The target is a fibronectin type-III domain-containing protein from a Latescibacteria bacterium.

Target sequence: MTTKVLTLGVMLVLALGCSNDLELPTAYHQSYLAMPTEVEVSLSGGSVQVTWQIESIENVAAFVVSFIDATGSVETRSVEDPSARSLEVDTLNIESGSIIQVQVRAADGNDFLGPLSAVVRLSVD

Starting nanobody, numbered sequentially along the chain: QVQLVESGGGLVQAGGSLRLSCAASGFTSSVFRMAWYRQAPGKEREWVAAIKLSDGKPKYADSVKGRFTISRDNAKNTVYLQMNSLKPEDTAVYYCYVELLEPYWGQGTQVTVSA

In silico complex, binder last:
Amino acid sequence: MTTKVLTLGVMLVLALGCSNDLELPTAYHQSYLAMPTEVEVSLSGGSVQVTWQIESIENVAAFVVSFIDATGSVETRSVEDPSARSLEVDTLNIESGSIIQVQVRAADGNDFLGPLSAVVRLSVD
Amino acid sequence: QVQLVESGGGLVQAGGSLRLSCAASGFTSSVFRMAWYRQAPGKEREWVAAIKLSDGKPKYADSVKGRFTISRDNAKNTVYLQMNSLKPEDTAVYYCYVELLEPYWGQGTQVTVSA
Repeated sequence: MTTKVLTLGVMLVLALGCSNDLELPTAYHQSYLAMPTEVEVSLSGGSVQVTWQIESIENVAAFVVSFIDATGSVETRSVEDPSARSLEVDTLNIESGSIIQVQVRAADGNDFLGPLSAVVRLSVD
Repeated sequence: QVQLVESGGGLVQAGGSLRLSCAASGFTSSVFRMAWYRQAPGKEREWVAAIKLSDGKPKYADSVKGRFTISRDNAKNTVYLQMNSLKPEDTAVYYCYVELLEPYWGQGTQVTVSA
């Protein structure tokens, strides 16, 4: 009889329902903003080009693009145009042989941030 | 490691003023914005003010606009909230907030406004 396993499962579900994790603020990202998709990143002539798609621009005022280097250092750039689908950056210090991670998210008119896109990696020759 | 340390809370009479500080450390220089939130007893945490670090442009919730001013010290990764004309309804724990890729919250500082 495996009653012990079922009891533990129920207790864990109840404990999770009462945890302090339920008190985390949900207002820091806005579910009414669509998540960018189809993020693509390329490097040409020292410039990084990022492209994306988005299913809805309702409440979107800008896009925020994050670049994460091999040390975990984060740089951001923004495009204040809800119709934008690309960004070109020539001010990143890109080291040959490294990997840069890129994500995109929408922002509303008060700079509240939507969900992050999937991570896309750029291998630098 | 990212750390946010709030200070400046306390007890004040209605109509008074307080200045909150949030010192941030362990960041790179590319933080998009810093913000203040507050949570009164029995209520959900609500946004109060934010400042975009690239251009220093402040934004405010309607309930505090004209009374509160957010600012930053570019040299120190420090954000301030000047709170004037305080009302009992402003009583709350005030939290500093930063988002890189994930949210970071301070431990909070209590502001109590007595009638």

All structures and binding outcomes here come from computed models, not from measurements.

The first design changes the nanobody's serine 30 to aspartate, arginine 33 to lysine and tyrosine 97 to tryptophan. It scores far below the start and is dropped. The model cannot place it reliably, leaving no new contacts to interpret. Ser30 had been beside the target's Glu75, so an aspartate might be repelled, but the three substitutions cannot be separated.

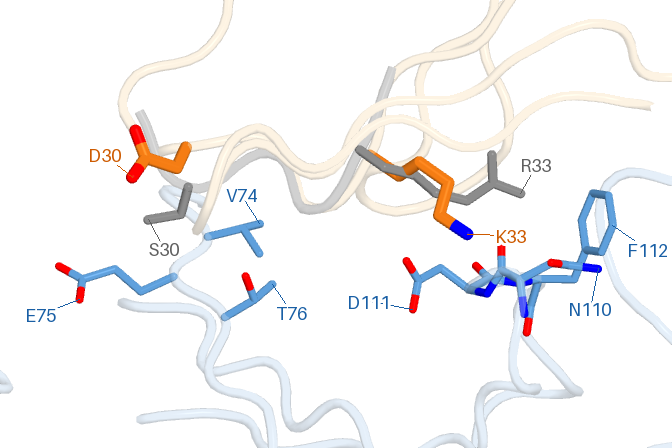
Lys33 and Asp30 laid onto the earlier pose near target Glu75 and Asp111, with old side chains gray, new ones orange and target residues blue. These views use one predicted model apiece and draw its polar contacts as dashes; some don't hold up in repeat predictions, and the text doesn't count them.

Again from the start, phenylalanine 32 to tyrosine is combined with lysine 52 to arginine and lysine 59 to arginine. The modelled interface improves, making this the best design so far. In CDR1, Tyr32 keeps the ring's contacts with target Val64, Asp111 and Leu113 and adds a hydrogen bond to Asp111. In CDR2, Arg52 preserves the salt bridges to target Glu80 and Asp111, while Arg59 retains the links to Gly109 and Asp111 and also reaches Asn110. All three plausibly suit this acidic patch, though they share the credit.

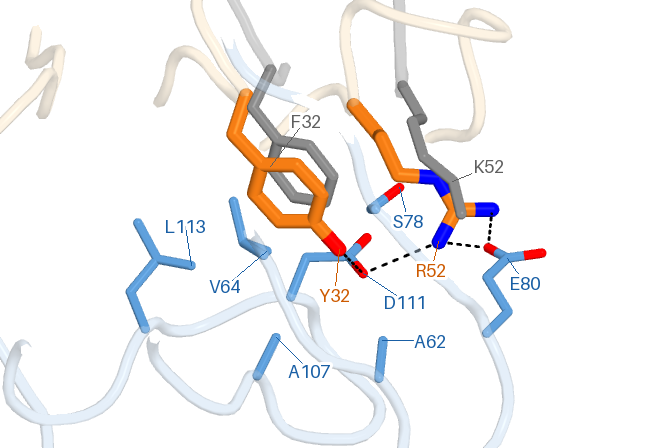
Phenylalanine 32 to tyrosine and lysine 52 to arginine, with target Val64, Glu80, Asp111 and Leu113.

Next come arginine 33 to lysine and glutamate 99 to glutamine. This design outperforms the best so far in silico, and both are kept. Lys33 still hydrogen-bonds to the target's Asp111 backbone but loses arginine's packing against Asp111 and Phe112. Gln99, in CDR3, stays against target Leu113 and gives up a salt bridge to Arg105. The pose shifts, and these local losses do not explain the gain.

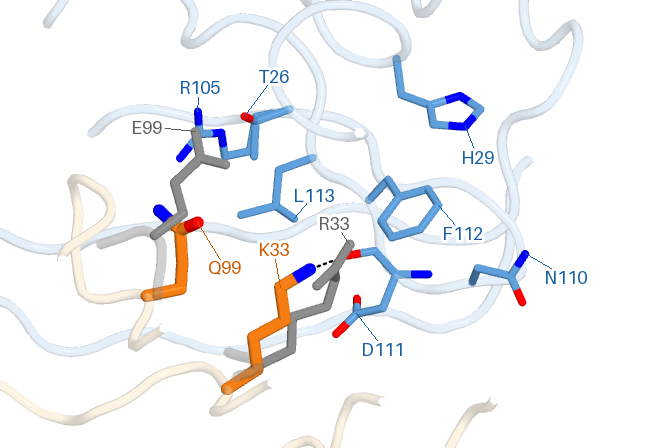
Glutamate 99 to glutamine and arginine 33 to lysine, near target Arg105, Asp111, Phe112 and Leu113.

With aspartate 55 to asparagine, the nanobody is predicted to bind better, and the substitution is carried forward. Asp55 put a negative charge close to the target's Glu80. Asn55 makes no lasting contact, so the benefit probably comes from relieving repulsion. Nearby, the binder's Arg52 gains a hydrogen bond to target Ser78.

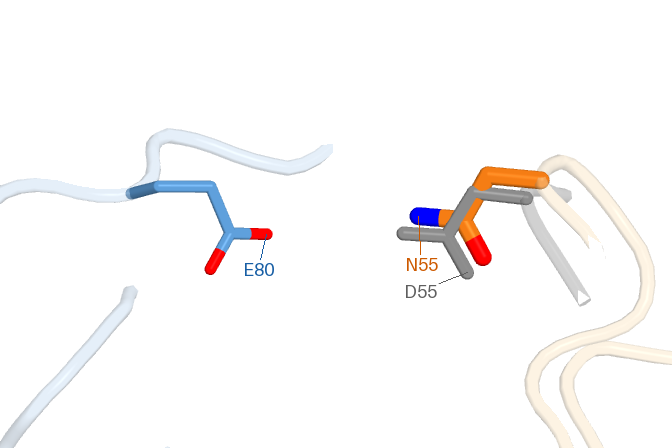
Aspartate 55 to asparagine, with target Glu80.

Returning arginine 59 to lysine gives a design that scores far below the best so far, and arginine stays. Arg59 had hydrogen-bonded to the target's Gly109 backbone and rested against Asn110 and Asp111; with lysine, no dependable pose emerges. Arginine's reach and broad guanidinium group may matter here, although lysine did contact this loop in the starting design.

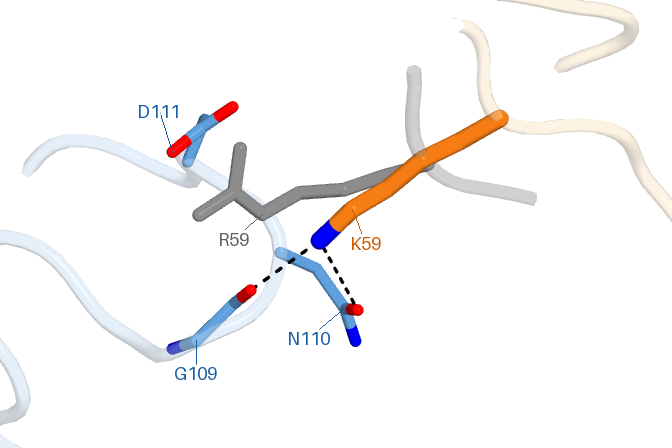
Arginine 59 to lysine, beside target Gly109, Asn110 and Asp111.

Tyrosine 97 to glutamate, at the base of CDR3, improves the modelled interface and becomes part of the best design so far. By this stage Tyr97 was touching and hydrogen-bonding to target Glu23, whereas Glu97 has no stable partner. The gains appear in CDR1, where Thr28 now hydrogen-bonds to target Ser73 and Ser30 to the Val74 backbone. Releasing Glu23 may let that loop settle against the target's strand.

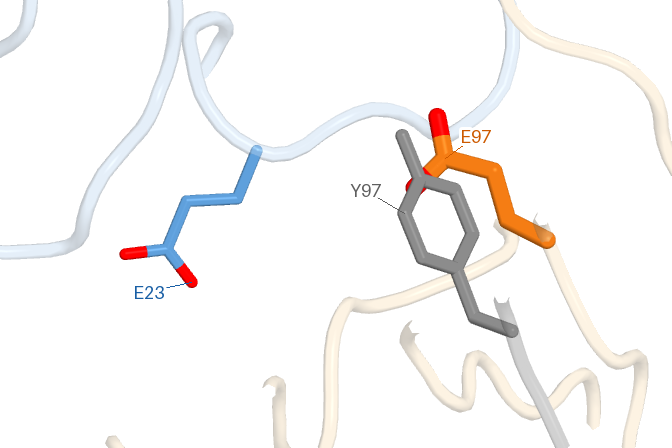
Tyrosine 97 to glutamate, with target Glu23.

Another design combines threonine 28 to isoleucine, tyrosine 32 to glutamine and arginine 52 to tyrosine. It underperforms badly in silico and is discarded. Its placement is too uncertain to read, but it removes the hydroxyl that bonded to target Ser73, the ring against Val64 and Leu113, and the charge paired with Glu80 and Asp111. Any of these could be responsible.

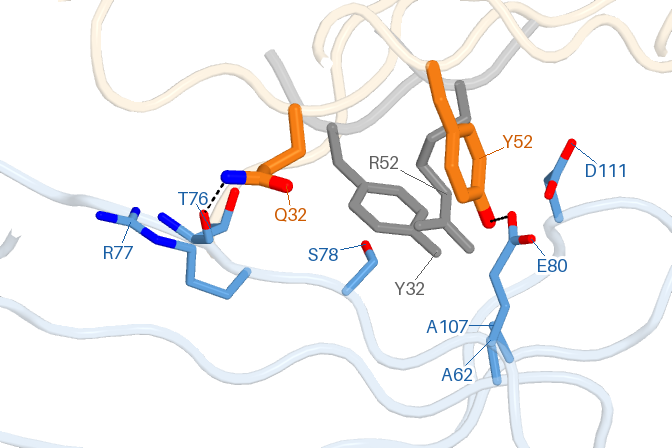
Tyrosine 32 to glutamine and arginine 52 to tyrosine, near target Ser78, Glu80 and Asp111.

Arginine 59 to isoleucine together with leucine 101 to valine is predicted to bind much worse, so neither is kept. Ile59 still touches target Asn110, but its side chain cannot hydrogen-bond to the Gly109 backbone. Val101 retains leucine's contacts with target Ile68, Val74, Leu116 and Arg105. Position 59 is the likelier cause, given the lysine result, though the smaller valine may contribute and the binder's Thr28 also loses its backbone bond to Ser73.

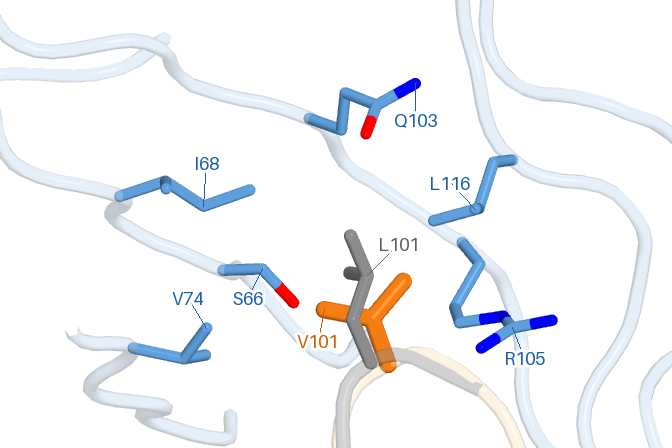
Leucine 101 to valine, among target Ile68, Val74, Arg105 and Leu116.

On changing serine 30 to alanine, the modelled interface deteriorates, and serine is retained. Ser30 bonded to the target's Val74 backbone through both its hydroxyl and its own backbone; Ala30 only grazes that residue. The pose moves and the binder's Thr28 loses its side-chain bond to Ser73, suggesting that the hydroxyl helps align the loop.

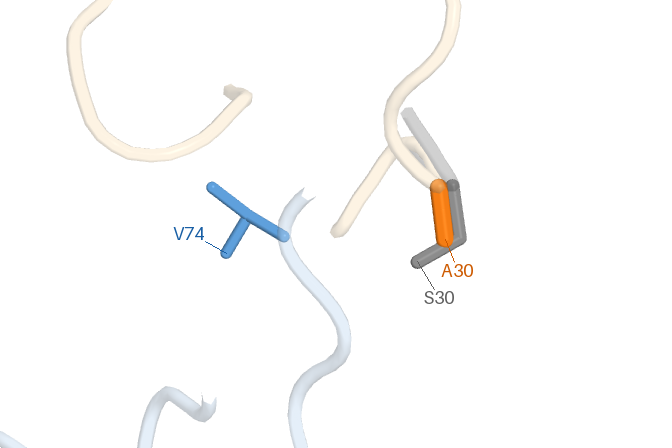
Serine 30 to alanine near target Val74, with the old binder laid onto the new pose.

One position along, serine 29 to leucine scores far below the best design so far and is set aside. Ser29 lay against target Val74 and hydrogen-bonded to its backbone, while Leu29 finds no steady contact. The binder's Thr28 lets go of Ser73, and Ser30 trades its backbone pairing with Val74 for Thr76. The loop apparently slides along the strand into a less favorable register.

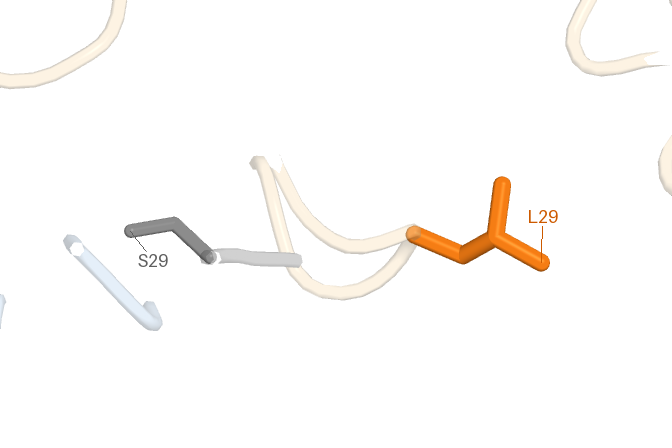
Serine 29 to leucine, with the old binder laid onto the new pose and no target residue near enough to draw.

Leucine 101 to isoleucine underperforms in silico, so leucine remains. Ile101 keeps target Ile68 and Val74 and the backbone bond to Arg105, but exchanges Leu116 for the polar Ser66. The binder's Thr28 also loses its side-chain bond to Ser73. Branching closer to the backbone may fit this hydrophobic patch less well.

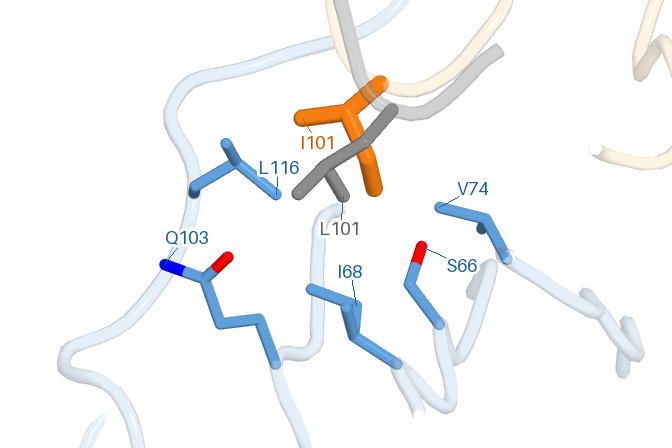
Leucine 101 to isoleucine, with target Ser66, Ile68, Val74 and Leu116.

Serine 30 to glycine, tyrosine 32 to phenylalanine and tyrosine 104 to glycine are tried together. Predicted binding is much worse, and the design is dropped. Gly30 bonds to target Thr76 instead of Val74, and neighboring Thr28 and Ser29 lose their hydrogen bonds to the strand. Phe32 keeps the ring contacts but cannot hydrogen-bond to target Asp111. Position 104 has no consistent contact either way, which points toward CDR1 without proving it.

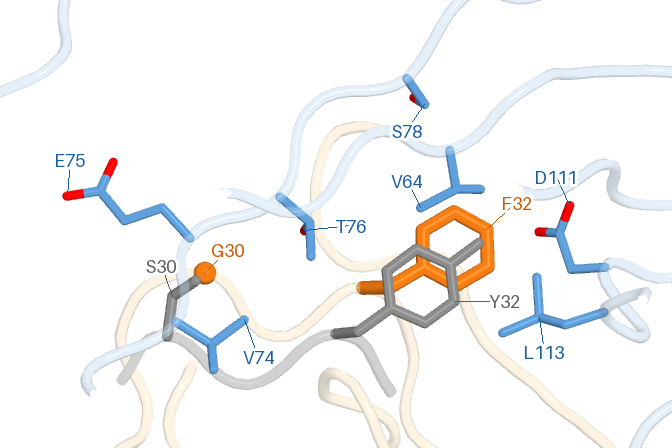
Tyrosine 32 to phenylalanine and serine 30 to glycine, near target Val74, Thr76 and Asp111.

Reverting glutamine 99 to glutamate makes the modelled interface deteriorate sharply, and glutamine stays. Glu99 restores the salt bridge to target Arg105 and still touches Leu113. However, the pose shifts, and hydrogen bonds from the binder's Thr28, Ser30 and Arg52 to target Ser73, Val74 and Ser78 are lost. The salt bridge seems to cost more elsewhere than it provides.

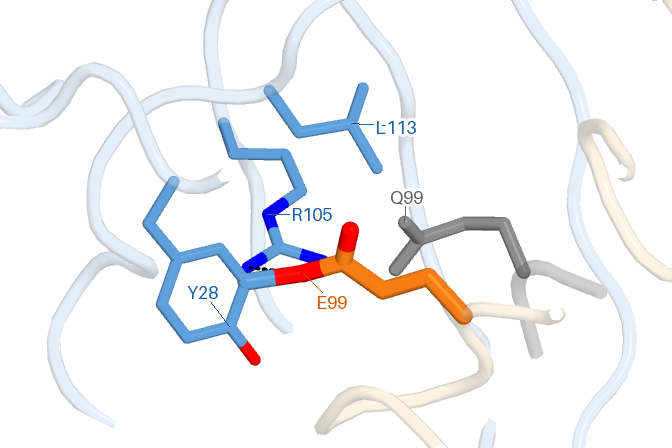
Glutamine 99 to glutamate, with target Arg105 and Leu113.

Pairing threonine 28 to asparagine with tyrosine 32 to arginine scores far below the best design so far, and neither is adopted. Arg32 forms salt bridges with target Glu80 and Asp111 but leaves Leu113. Asn28 bonds to the target's Val74 backbone instead of Ser73, Ser29 loses its hold, and Ser30 moves toward Thr76. Either substitution could drive this slip, which the added charge pairing does not offset.

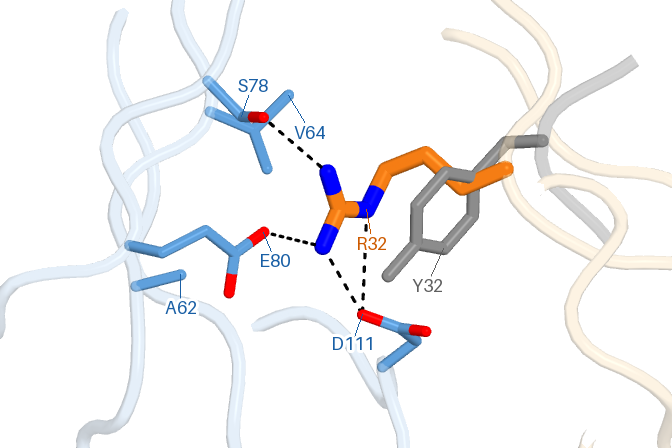
Tyrosine 32 to arginine near target Val64, Glu80 and Asp111, with the old binder laid onto the new pose.

Tyrosine 32 to histidine is predicted to bind worse, so tyrosine is kept. His32 meets the same target residues, Val64, Asp111 and Leu113, and still hydrogen-bonds to Asp111. Its own contacts therefore explain little. The smaller ring may draw the binder out of position, since the pose shifts and Thr28 loses its side-chain bond to target Ser73.

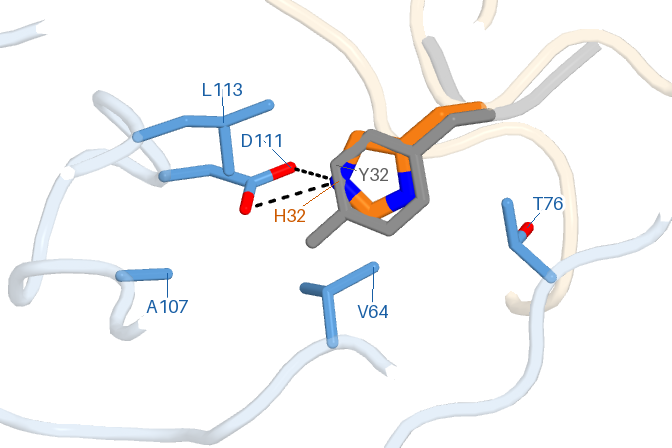
Tyrosine 32 to histidine, with target Val64, Asp111 and Leu113.

A design with serine 29 to alanine, lysine 33 to leucine and arginine 52 to glutamine underperforms by a wide margin in silico and is not kept. Ala29 loses target Val74, Leu33 touches Asp111 without bonding to its backbone, and Gln52 replaces the salt bridges to Glu80 and Asp111 with neutral hydrogen bonds. CDR1 again slips toward target Thr76. Both the strand contact and the charge pairing suffer, so no single cause stands out.

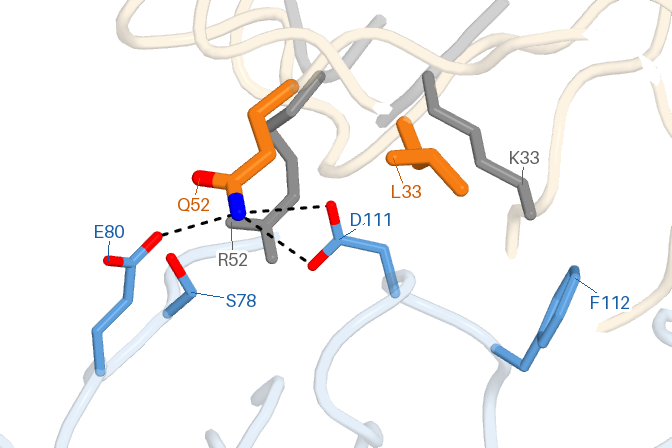
Arginine 52 to glutamine and lysine 33 to leucine, near target Ser78, Glu80, Asp111 and Phe112.

The best design overall carries Tyr32, Lys33, Arg52, Asn55, Arg59, Glu97 and Gln99. It scores far above the start, with a confidently predicted interface.

Its sequence: QVQLVESGGGLVQAGGSLRLSCAASGFTSSVYKMAWYRQAPGKEREWVAAIRLSNGKPRYADSVKGRFTISRDNAKNTVYLQMNSLKPEDTAVYYCEVQLLEPYWGQGTQVTVSA

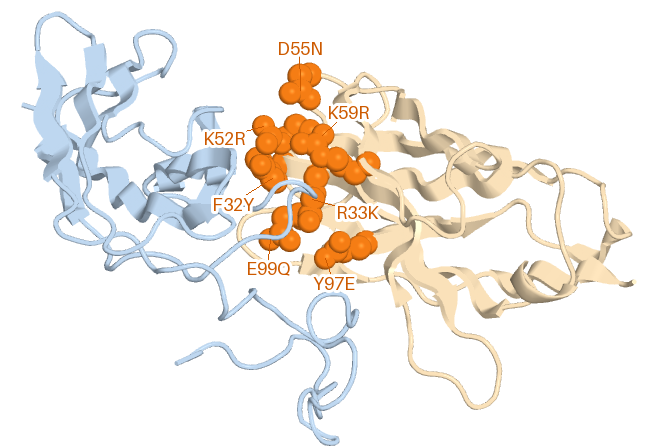
The final complex, with the target pale blue, the binder pale orange and side chains that differ from the start as orange spheres.

The predictions favor small hydroxyl side chains at binder Thr28, Ser29 and Ser30, hydrogen-bonding along target Ser73 and Val74. For the target's acidic Glu80 and Gly109–Asp111 loop, they favor Arg52 and Arg59, supported by Lys33, with a neutral residue at 55. Tyr32 supplies both a ring for target Val64 and Leu113 and a hydroxyl for Asp111, while Leu101 fits against Ile68, Val74 and Leu116. Glutamine is preferred at 99, and glutamate over tyrosine at 97, apparently through an indirect effect.

The models argue against negative charge near target Glu80, replacing Arg59, and stripping the hydroxyls from CDR1. They also disfavor new salt bridges that come at the expense of that loop's alignment on the target strand.